User: What is the target?

Reply: It is a hydrogenase maturation protease from Nitrososphaerota.

User: Here are the starting sequences.

Target: MSWREELEKLLAGIPEGGEIVFIGIGNPLRGDDGIGVWIAERLKSAIRRDDVEVFPIGDRVDLLPRILREREPRLIIFFDAADFGGEAGEVKLMPASEASGKTVSTHDIPIELMLKISGVGAPAYVISVQAASIAFGEKLSQRVLKAGEKILEFLAEKLSADRS

Nanobody binder: QVQLVESGGGLVQAGGSLRLSCAASGFISSNALMHWYRQAPGKEREWVAAIFTSDGSTHYADSVKGRFTISRDNAKNTVYLQMNSLKPEDTAVYYCNVLQPNDDGLLDRYWGQGTQVTVSA

Backbone model:
């Protein structure tokens, strides 16, 4: 099953009126490690729905308990750069528990542990993009940027329709 | 308000073992994450292992799984890192870290000063 098919299935499974939270993590100053924030920033600008909130938090994972405690999300989706042994720009959708050892982010604390300490029981997934380079000062690589554009296009399309 | 003091570092030959300790003073939440991190010269700090105070569950970076064991003495607020089968790549300053909720709904993070581990070939 493609990441698009899996993501569409997750979105369709949310009860009417259920809130979705998207979170972009990573370091924009470290090449492809900036893709999560890049996607989140643009998705936040593209979507105006009361049941969708987007947080490009970068390295501020300490904000997660407040963000999530003030909401009752039915689904949490992270955007992150990863090294899962794929080709640069390859996209995978994984449960947060499976993504914990694959992130290239310098935040270092596994997303699974951040969710646990936040006390939130909602299902959480990571849309991971295979990084090519995370060298400091570099821009997003072309393959990773194209992957981010595809993720953004898909989500903007699926979330632009009124679900209520 | 929380102070962390690491000990147990030193020089050891490859294949050897060391046990690090981290004594915490001050309040440690029953819902806290107690960690070990390390930083080699010229490299970014990396997470090594964690233990969750609420249920004692343990988590490890792939690079240390099967060789390192984190544990906690609940009565003493002390966290240990047993390091076996040490490799030169494990050479680093090892830091204790506590992450716990505060009254504002954020996480407070506390660091120790670190202890040097040097593994000779």
């Amino acid at each position: 099953m493609s990441w698009r098919e899996e993501l569409e299935k997750l979105l369709a499974g949310i009860p009417e009126g259920g809130e979705i939270v998207f979170i972009g993590i990573g370091n924009p100053l470290r090449g492809d490690d900036g893709i999560g924030v890049w996607i989140a920033e643009r998705l936040k600008s593209a979507i105006r729905r009361d049941d969708v909130e987007v947080f490009p938090i970068g390295d501020r994972v300490d904000l997660l308990p407040r963000i999530l405690r003030e909401r009752e999300p039915r689904l949490i989706i992270f955007f992150d750069a990863a090294d899962f042994g794929g080709e640069a720009g390859e996209v995978k959708l994984m449960p947060a528990s499976e993504a914990s050892g694959k992130t290239v982010s310098t935040h270092d604390i596994p997303i699974e542990l951040m969710l646990k300490i936040s006390g939130v029981g909602a299902p959480a997934y990571v849309i991971s993009v295979q990084a090519a380079s995370i060298a400091f000062g570099e821009k997003l690589s072309q393959r990773v940027l194209k992957a981010g554009e595809k993720i953004l296009e898909f989500l903007a399309e699926k979330l632009s329709a009124d679900r209520s | 308000q929380v102070q962390l003091v690491e000990s147990g570092g030193g020089l050891v030959q490859a294949g050897g073992s060391l046990r690090l300790s981290c004594a915490a003073s001050g309040f440690i939440s029953s819902n806290a994450l107690m960690h070990w991190y390390r930083q080699a010269p010229g490299k970014e700090r990396e997470w090594v292992a964690a233990i969750f105070t609420s249920d004692g569950s343990t988590h490890y970076a792939d690079s240390v799984k099967g060789r390192f064991t984190i544990s906690r003495d609940n009565a003493k607020n002390t966290v240990y890192l047993q390091m076996n089968s040490l490799k030169p790549e494990d050479t680093a300053v090892y830091y204790c870290n506590v992450l716990q909720p505060n009254d504002d709904g954020l996480l407070d993070r506390y660091w120790g000063q670190g202890t040097q581990v040097t593994v000779s070939a």

Where is the site?

Reply: It spans target helix residues within 61–69 and 113–118, plus loop residues R30 and 107–110. Numbering is sequential along each chain, not by an antibody scheme. All structures and outcomes here are computed, not measured.

User: What do D104E and L106E do in the binder's CDR3?

Reply: D104 makes a backbone hydrogen bond with target R66, and L106 lies against target L63 and R66. The design ranks about level with the start, which remains the parent. E104's bond goes to R69 instead. E106 forms a salt bridge with R66 but sits near the negative D62, so attraction and repulsion may cancel.

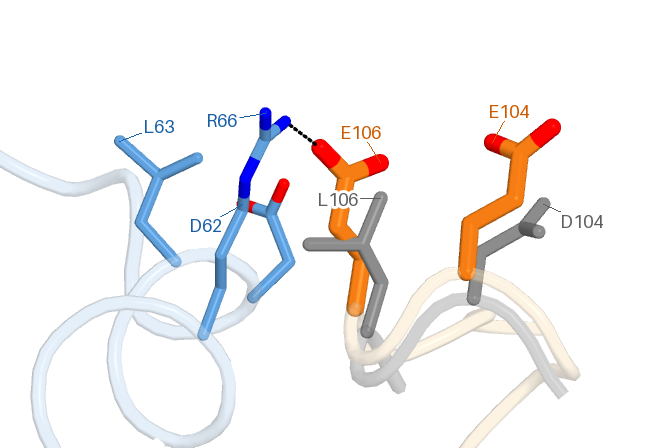
D104E and L106E by target D62, L63 and R66, with old side chains gray, new ones orange and target residues blue. Only one of the repeated predictions is pictured each time, with dashes for its possible hydrogen bonds; the description keeps to bonds found in a majority of the models.

User: What about D55S, L99Y and L107M?

Reply: D55 pairs with target K116, L99 grazes target I109 and I117, and L107 rests on target D62, P65 and I117. This design ranks far worse, with no reliable placement. Losing a salt bridge or crowding the hydrophobic patch could be responsible.

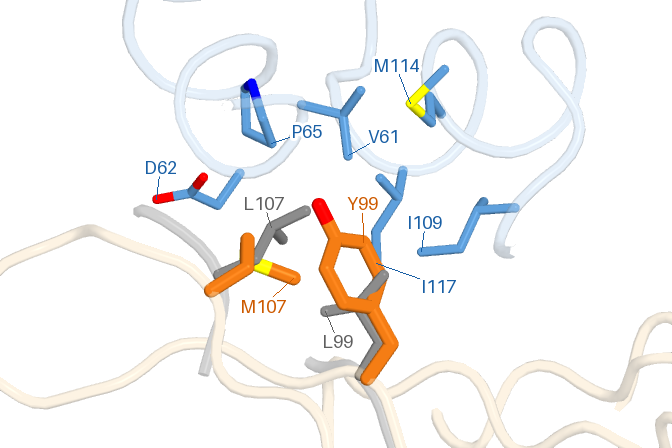
L99Y and L107M by target D62, P65, I109 and I117.

User: And A32S, L33D and L106Y?

Reply: A32 brushes target I117, L33 contacts target I109 and L113, and L106 meets L63 and R66. The ranking is far worse, and the binding mode is uncertain. Aspartate against hydrophobic side chains is a plausible cause, though it is not isolated.

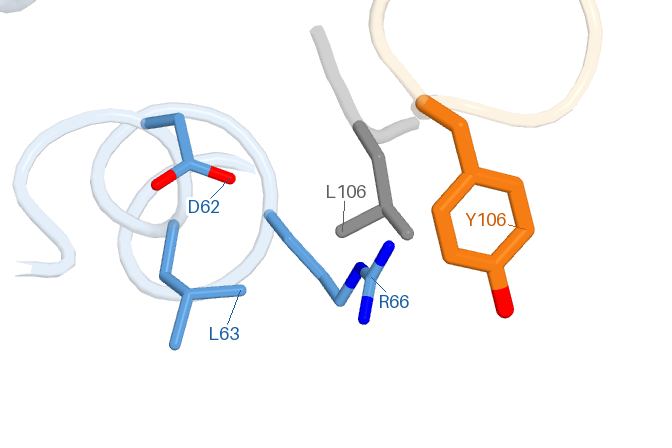
L106Y by target D62, L63 and R66.

User: How do H59Y and G105Y fare?

Reply: H59 touches target L113, and G105 bonds backbone to backbone with target R66. The rank hardly moves, so the parent stays. Y59 also reaches K116, while Y105 keeps the bond and lies along R66 and R69. Losses elsewhere, including binder S57's hydrogen bond to K116, may offset this.

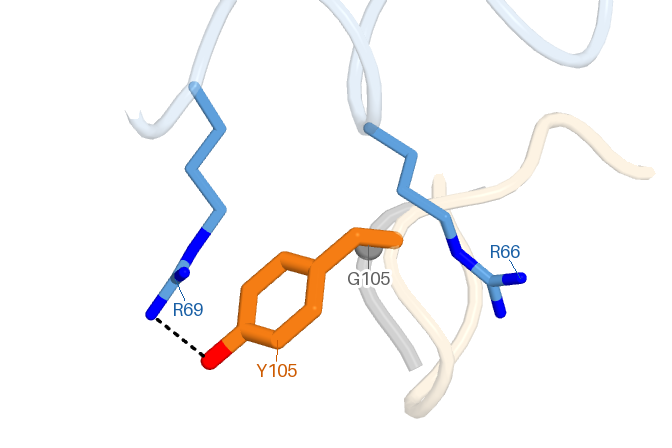
G105Y by target R66 and R69.

User: What happens with F52W and L99M?

Reply: F52 covers target K116 and I117, while L99 only skims I109 and I117. The design ranks better and becomes the parent. W52 keeps the same partners, and M99 nestles against target I109, M114 and I117. Flexible methionine may fill this patch better, though the mutations share the credit. Binder R109 gains a salt bridge to target D108, while binder D55 loses its own.

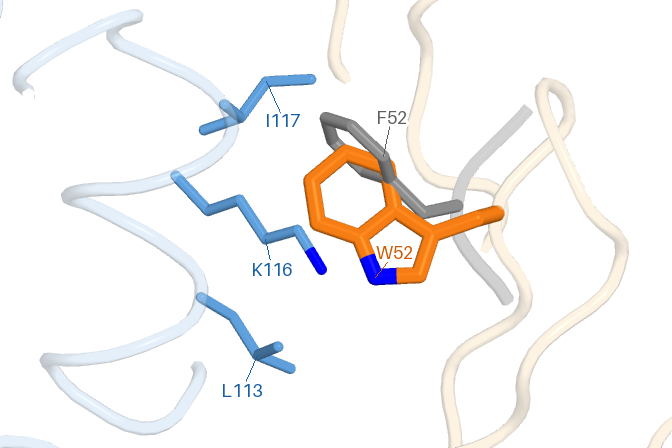
F52W by target L113, K116 and I117.

User: What of N31D, L106E and R109L?

Reply: N31 is just within reach of target I117, L106 now grazes target P65 and R66, and binder R109 pairs with D108. It ranks far worse, without a dependable pose. L106E was tolerated earlier in different company, so suspicion leans toward N31D or the lost salt bridge.

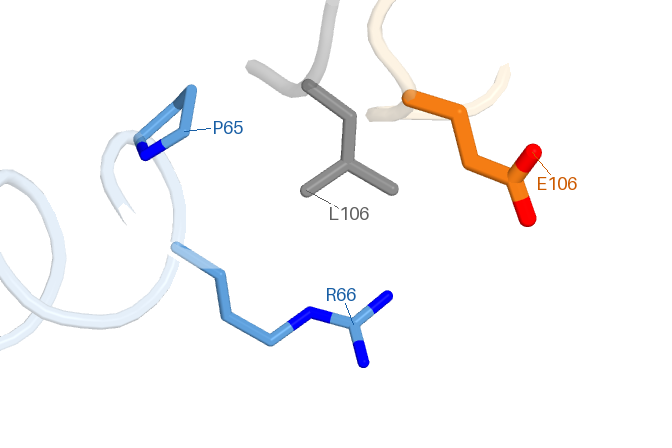
L106E by target P65 and R66, with the variant laid onto the earlier design's pose.

User: And H59I with M99I?

Reply: H59 sits on target L113, and M99 on I109, M114 and I117. The pair ranks far worse, and no trustworthy pose emerges. Branched isoleucine may lack methionine's reach, but either mutation could be responsible.

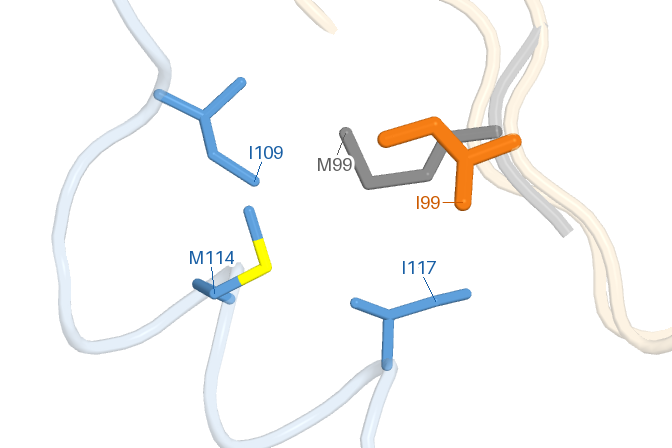
M99I by target I109, M114 and I117, with the variant laid onto the earlier design's pose.

User: What do L33V and L106I do?

Reply: L33 now contacts target I117, and L106 lightly meets P65 and R66. These mutations rank far worse. V33 keeps I117, and I106 lies against target D62 and L63. However, binder H35 loses target I109, and binder Y37 and W47 lose target D108, suggesting a poorer fit against that loop.

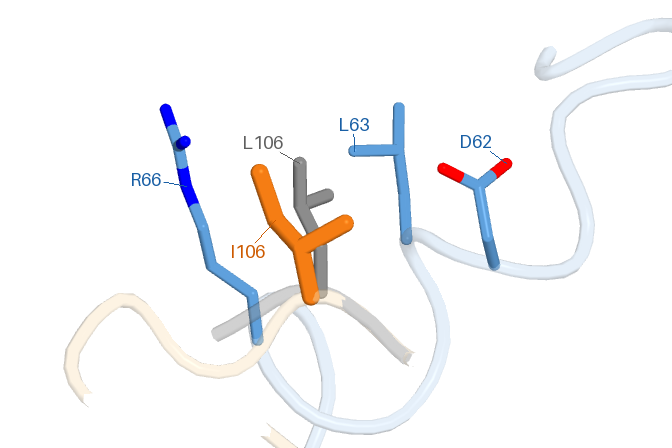
L106I by target D62, L63 and R66, with the old binder laid onto the new pose.

User: How about H59L and P101L?

Reply: H59 touches target L113, and P101 touches target I117. The result ranks far worse. L59 meets target E112 and L113, and L101 reaches P65 and R69. The same loop contacts disappear, which may outweigh the new packing.

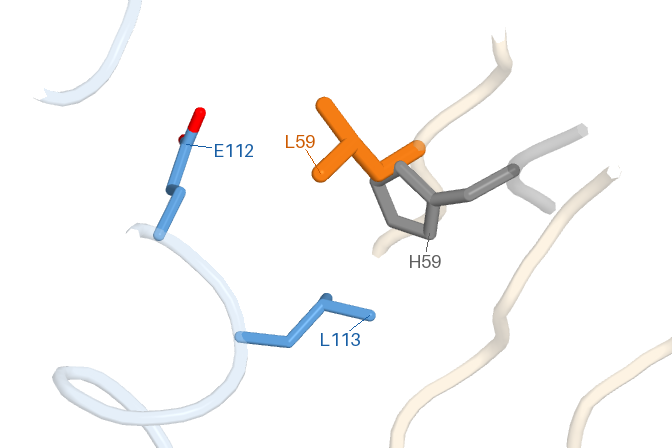
H59L by target E112 and L113.

User: What comes of H35V, W52H and P101V?

Reply: H35 rests on target I109, W52 on K116 and I117, and P101 on I117. Together they rank better, giving a new parent. V35 keeps I109, H52 retains only K116, and V101 meets target P65. Binder W47 gains a hydrogen bond to target D108's backbone. Smaller side chains at 35 and 52 may let the surfaces settle together.

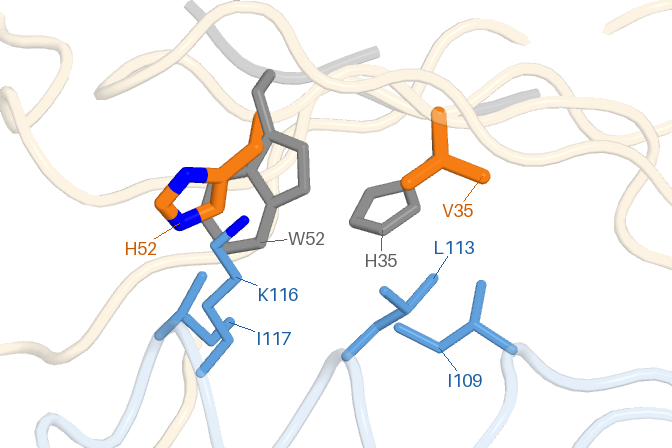
H35V and W52H by target I109, L113, K116 and I117.

User: And V35H with H52F?

Reply: V35 contacts target I109, and H52 contacts K116. Restoring these starting residues ranks worse. H35 still meets I109 and F52 spreads over L113, K116 and I117, but binder N31 and L33 lose I117. Since V101 remains, the choice at 35, 52 or both appears to matter.

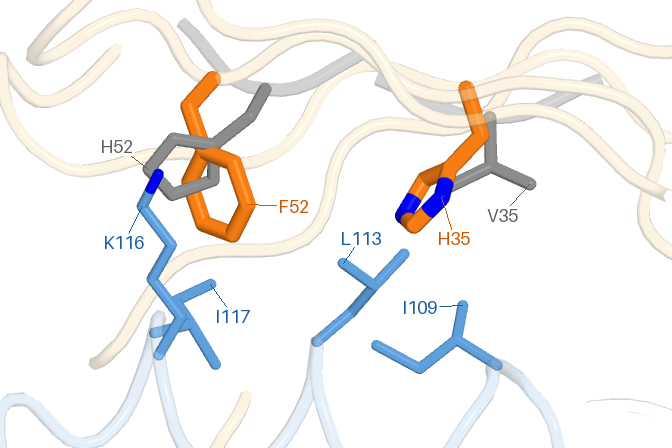
V35H and H52F by target I109, L113, K116 and I117.

User: What about N31L and L106G?

Reply: N31 touches target I117 and hydrogen-bonds to its backbone, while L106 lies against L63 and R66. This design ranks worse. Both replacements only graze the target, and binder E44 loses its salt bridge to target R30. The likely costs are chemical: leucine's side chain cannot hydrogen-bond, and glycine has none to pack.

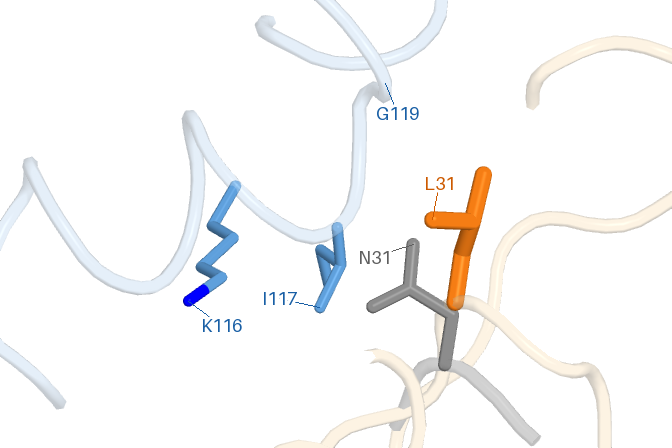
N31L by target K116, I117 and G119.

User: How do H52D and G105D fare?

Reply: H52 leans on target K116, and G105 has its backbone bond with R66. The design ranks better and takes over as parent. D52 forms a salt bridge with K116. D105 keeps the backbone bond, packs against R66 and pairs with target R69. Matching these positive charges probably helps, though neither mutation is tested alone.

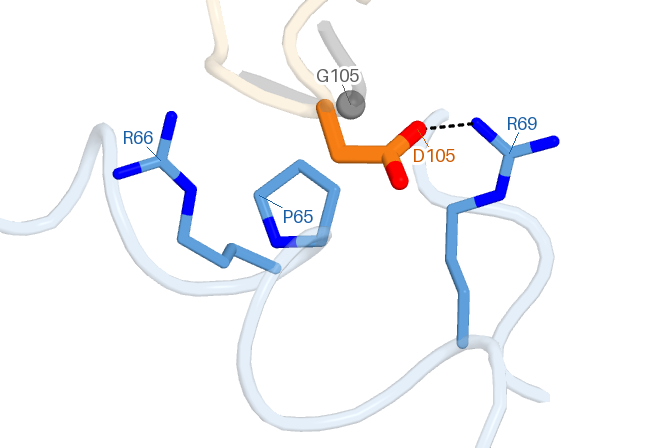
G105D by target P65, R66 and R69.

User: What do A32F, H59V and V101L do?

Reply: A32 skims target I117, H59 touches L113, and V101 touches P65. They rank far worse. The binder shifts: F32 finds no stable partner, V59 moves to target E112 and K116, and L101 meets P65, R69 and I117. Binder V35 loses I109, and binder E44 loses its R30 salt bridge. Extra bulk may displace the binder, or losing H59 may unsettle it.

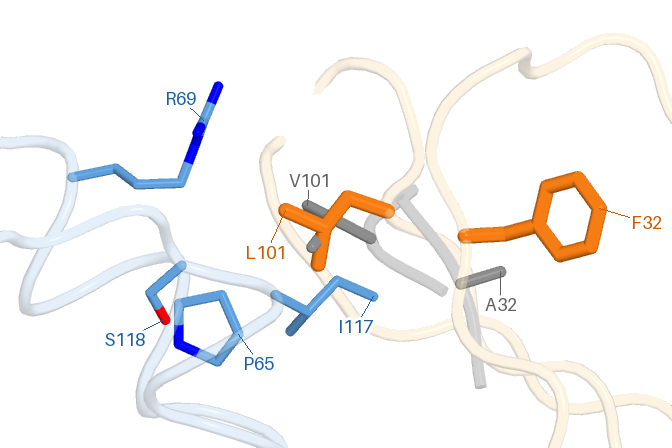
A32F and V101L by target P65, R69, I117 and S118.

User: And L33M with S57G?

Reply: L33 contacts target I109, L113 and I117, while S57 brushes K116. The ranking is essentially unchanged, and the parent stays. M33 keeps the same partners and G57 has no lasting contact, suggesting that methionine can substitute at 33 and that S57 contributes little here.

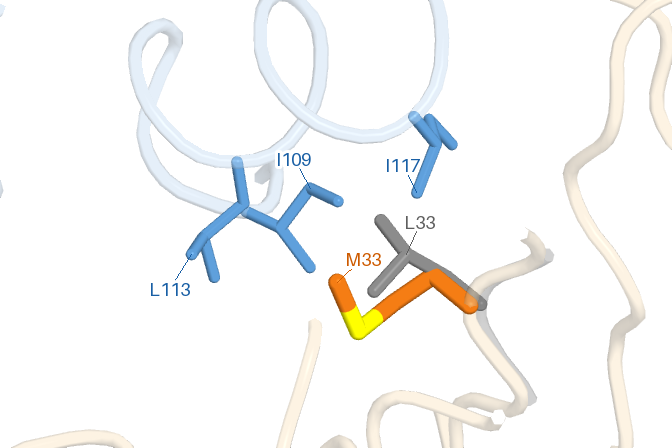
L33M by target I109, L113 and I117.

User: Which design is best overall?

Reply: The parent carrying H35V, F52D, L99M, P101V and G105D. It ranks far better than the start, with a confidently predicted interface.

Sequence: QVQLVESGGGLVQAGGSLRLSCAASGFISSNALMVWYRQAPGKEREWVAAIDTSDGSTHYADSVKGRFTISRDNAKNTVYLQMNSLKPEDTAVYYCNVMQVNDDDLLDRYWGQGTQVTVSA

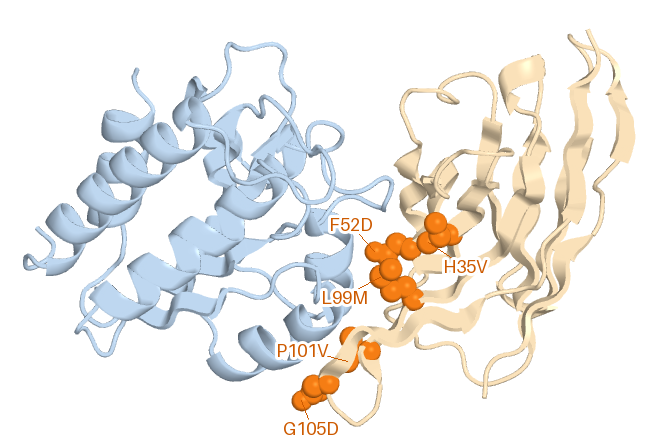
The final complex, with the target pale blue, the binder pale orange and side chains that differ from the start as orange spheres.

User: What does this target want from a binder?

Reply: The predictions favor hydrophobic coverage of target I109, L113, M114 and I117, using binder leucine or methionine at 33, valine at 35, M99 and L107. Binder V101 and L106 extend the packing to target P65 and L63.

Around that patch, they favor complementary charges: binder D52 and D55 for target K116, D105 for R69, E44 for R30, and R109 for D108. Binder Y37 and W47 hold the target loop at D108, and the CDR3 backbone bonds to target R66 and D62.

They disfavor designs with aliphatic residues replacing binder H59, aspartate or valine at 33, tyrosine or isoleucine at 99, leucine at 101, or glycine at 106. Each of these comes with other mutations, so the individual blame is uncertain.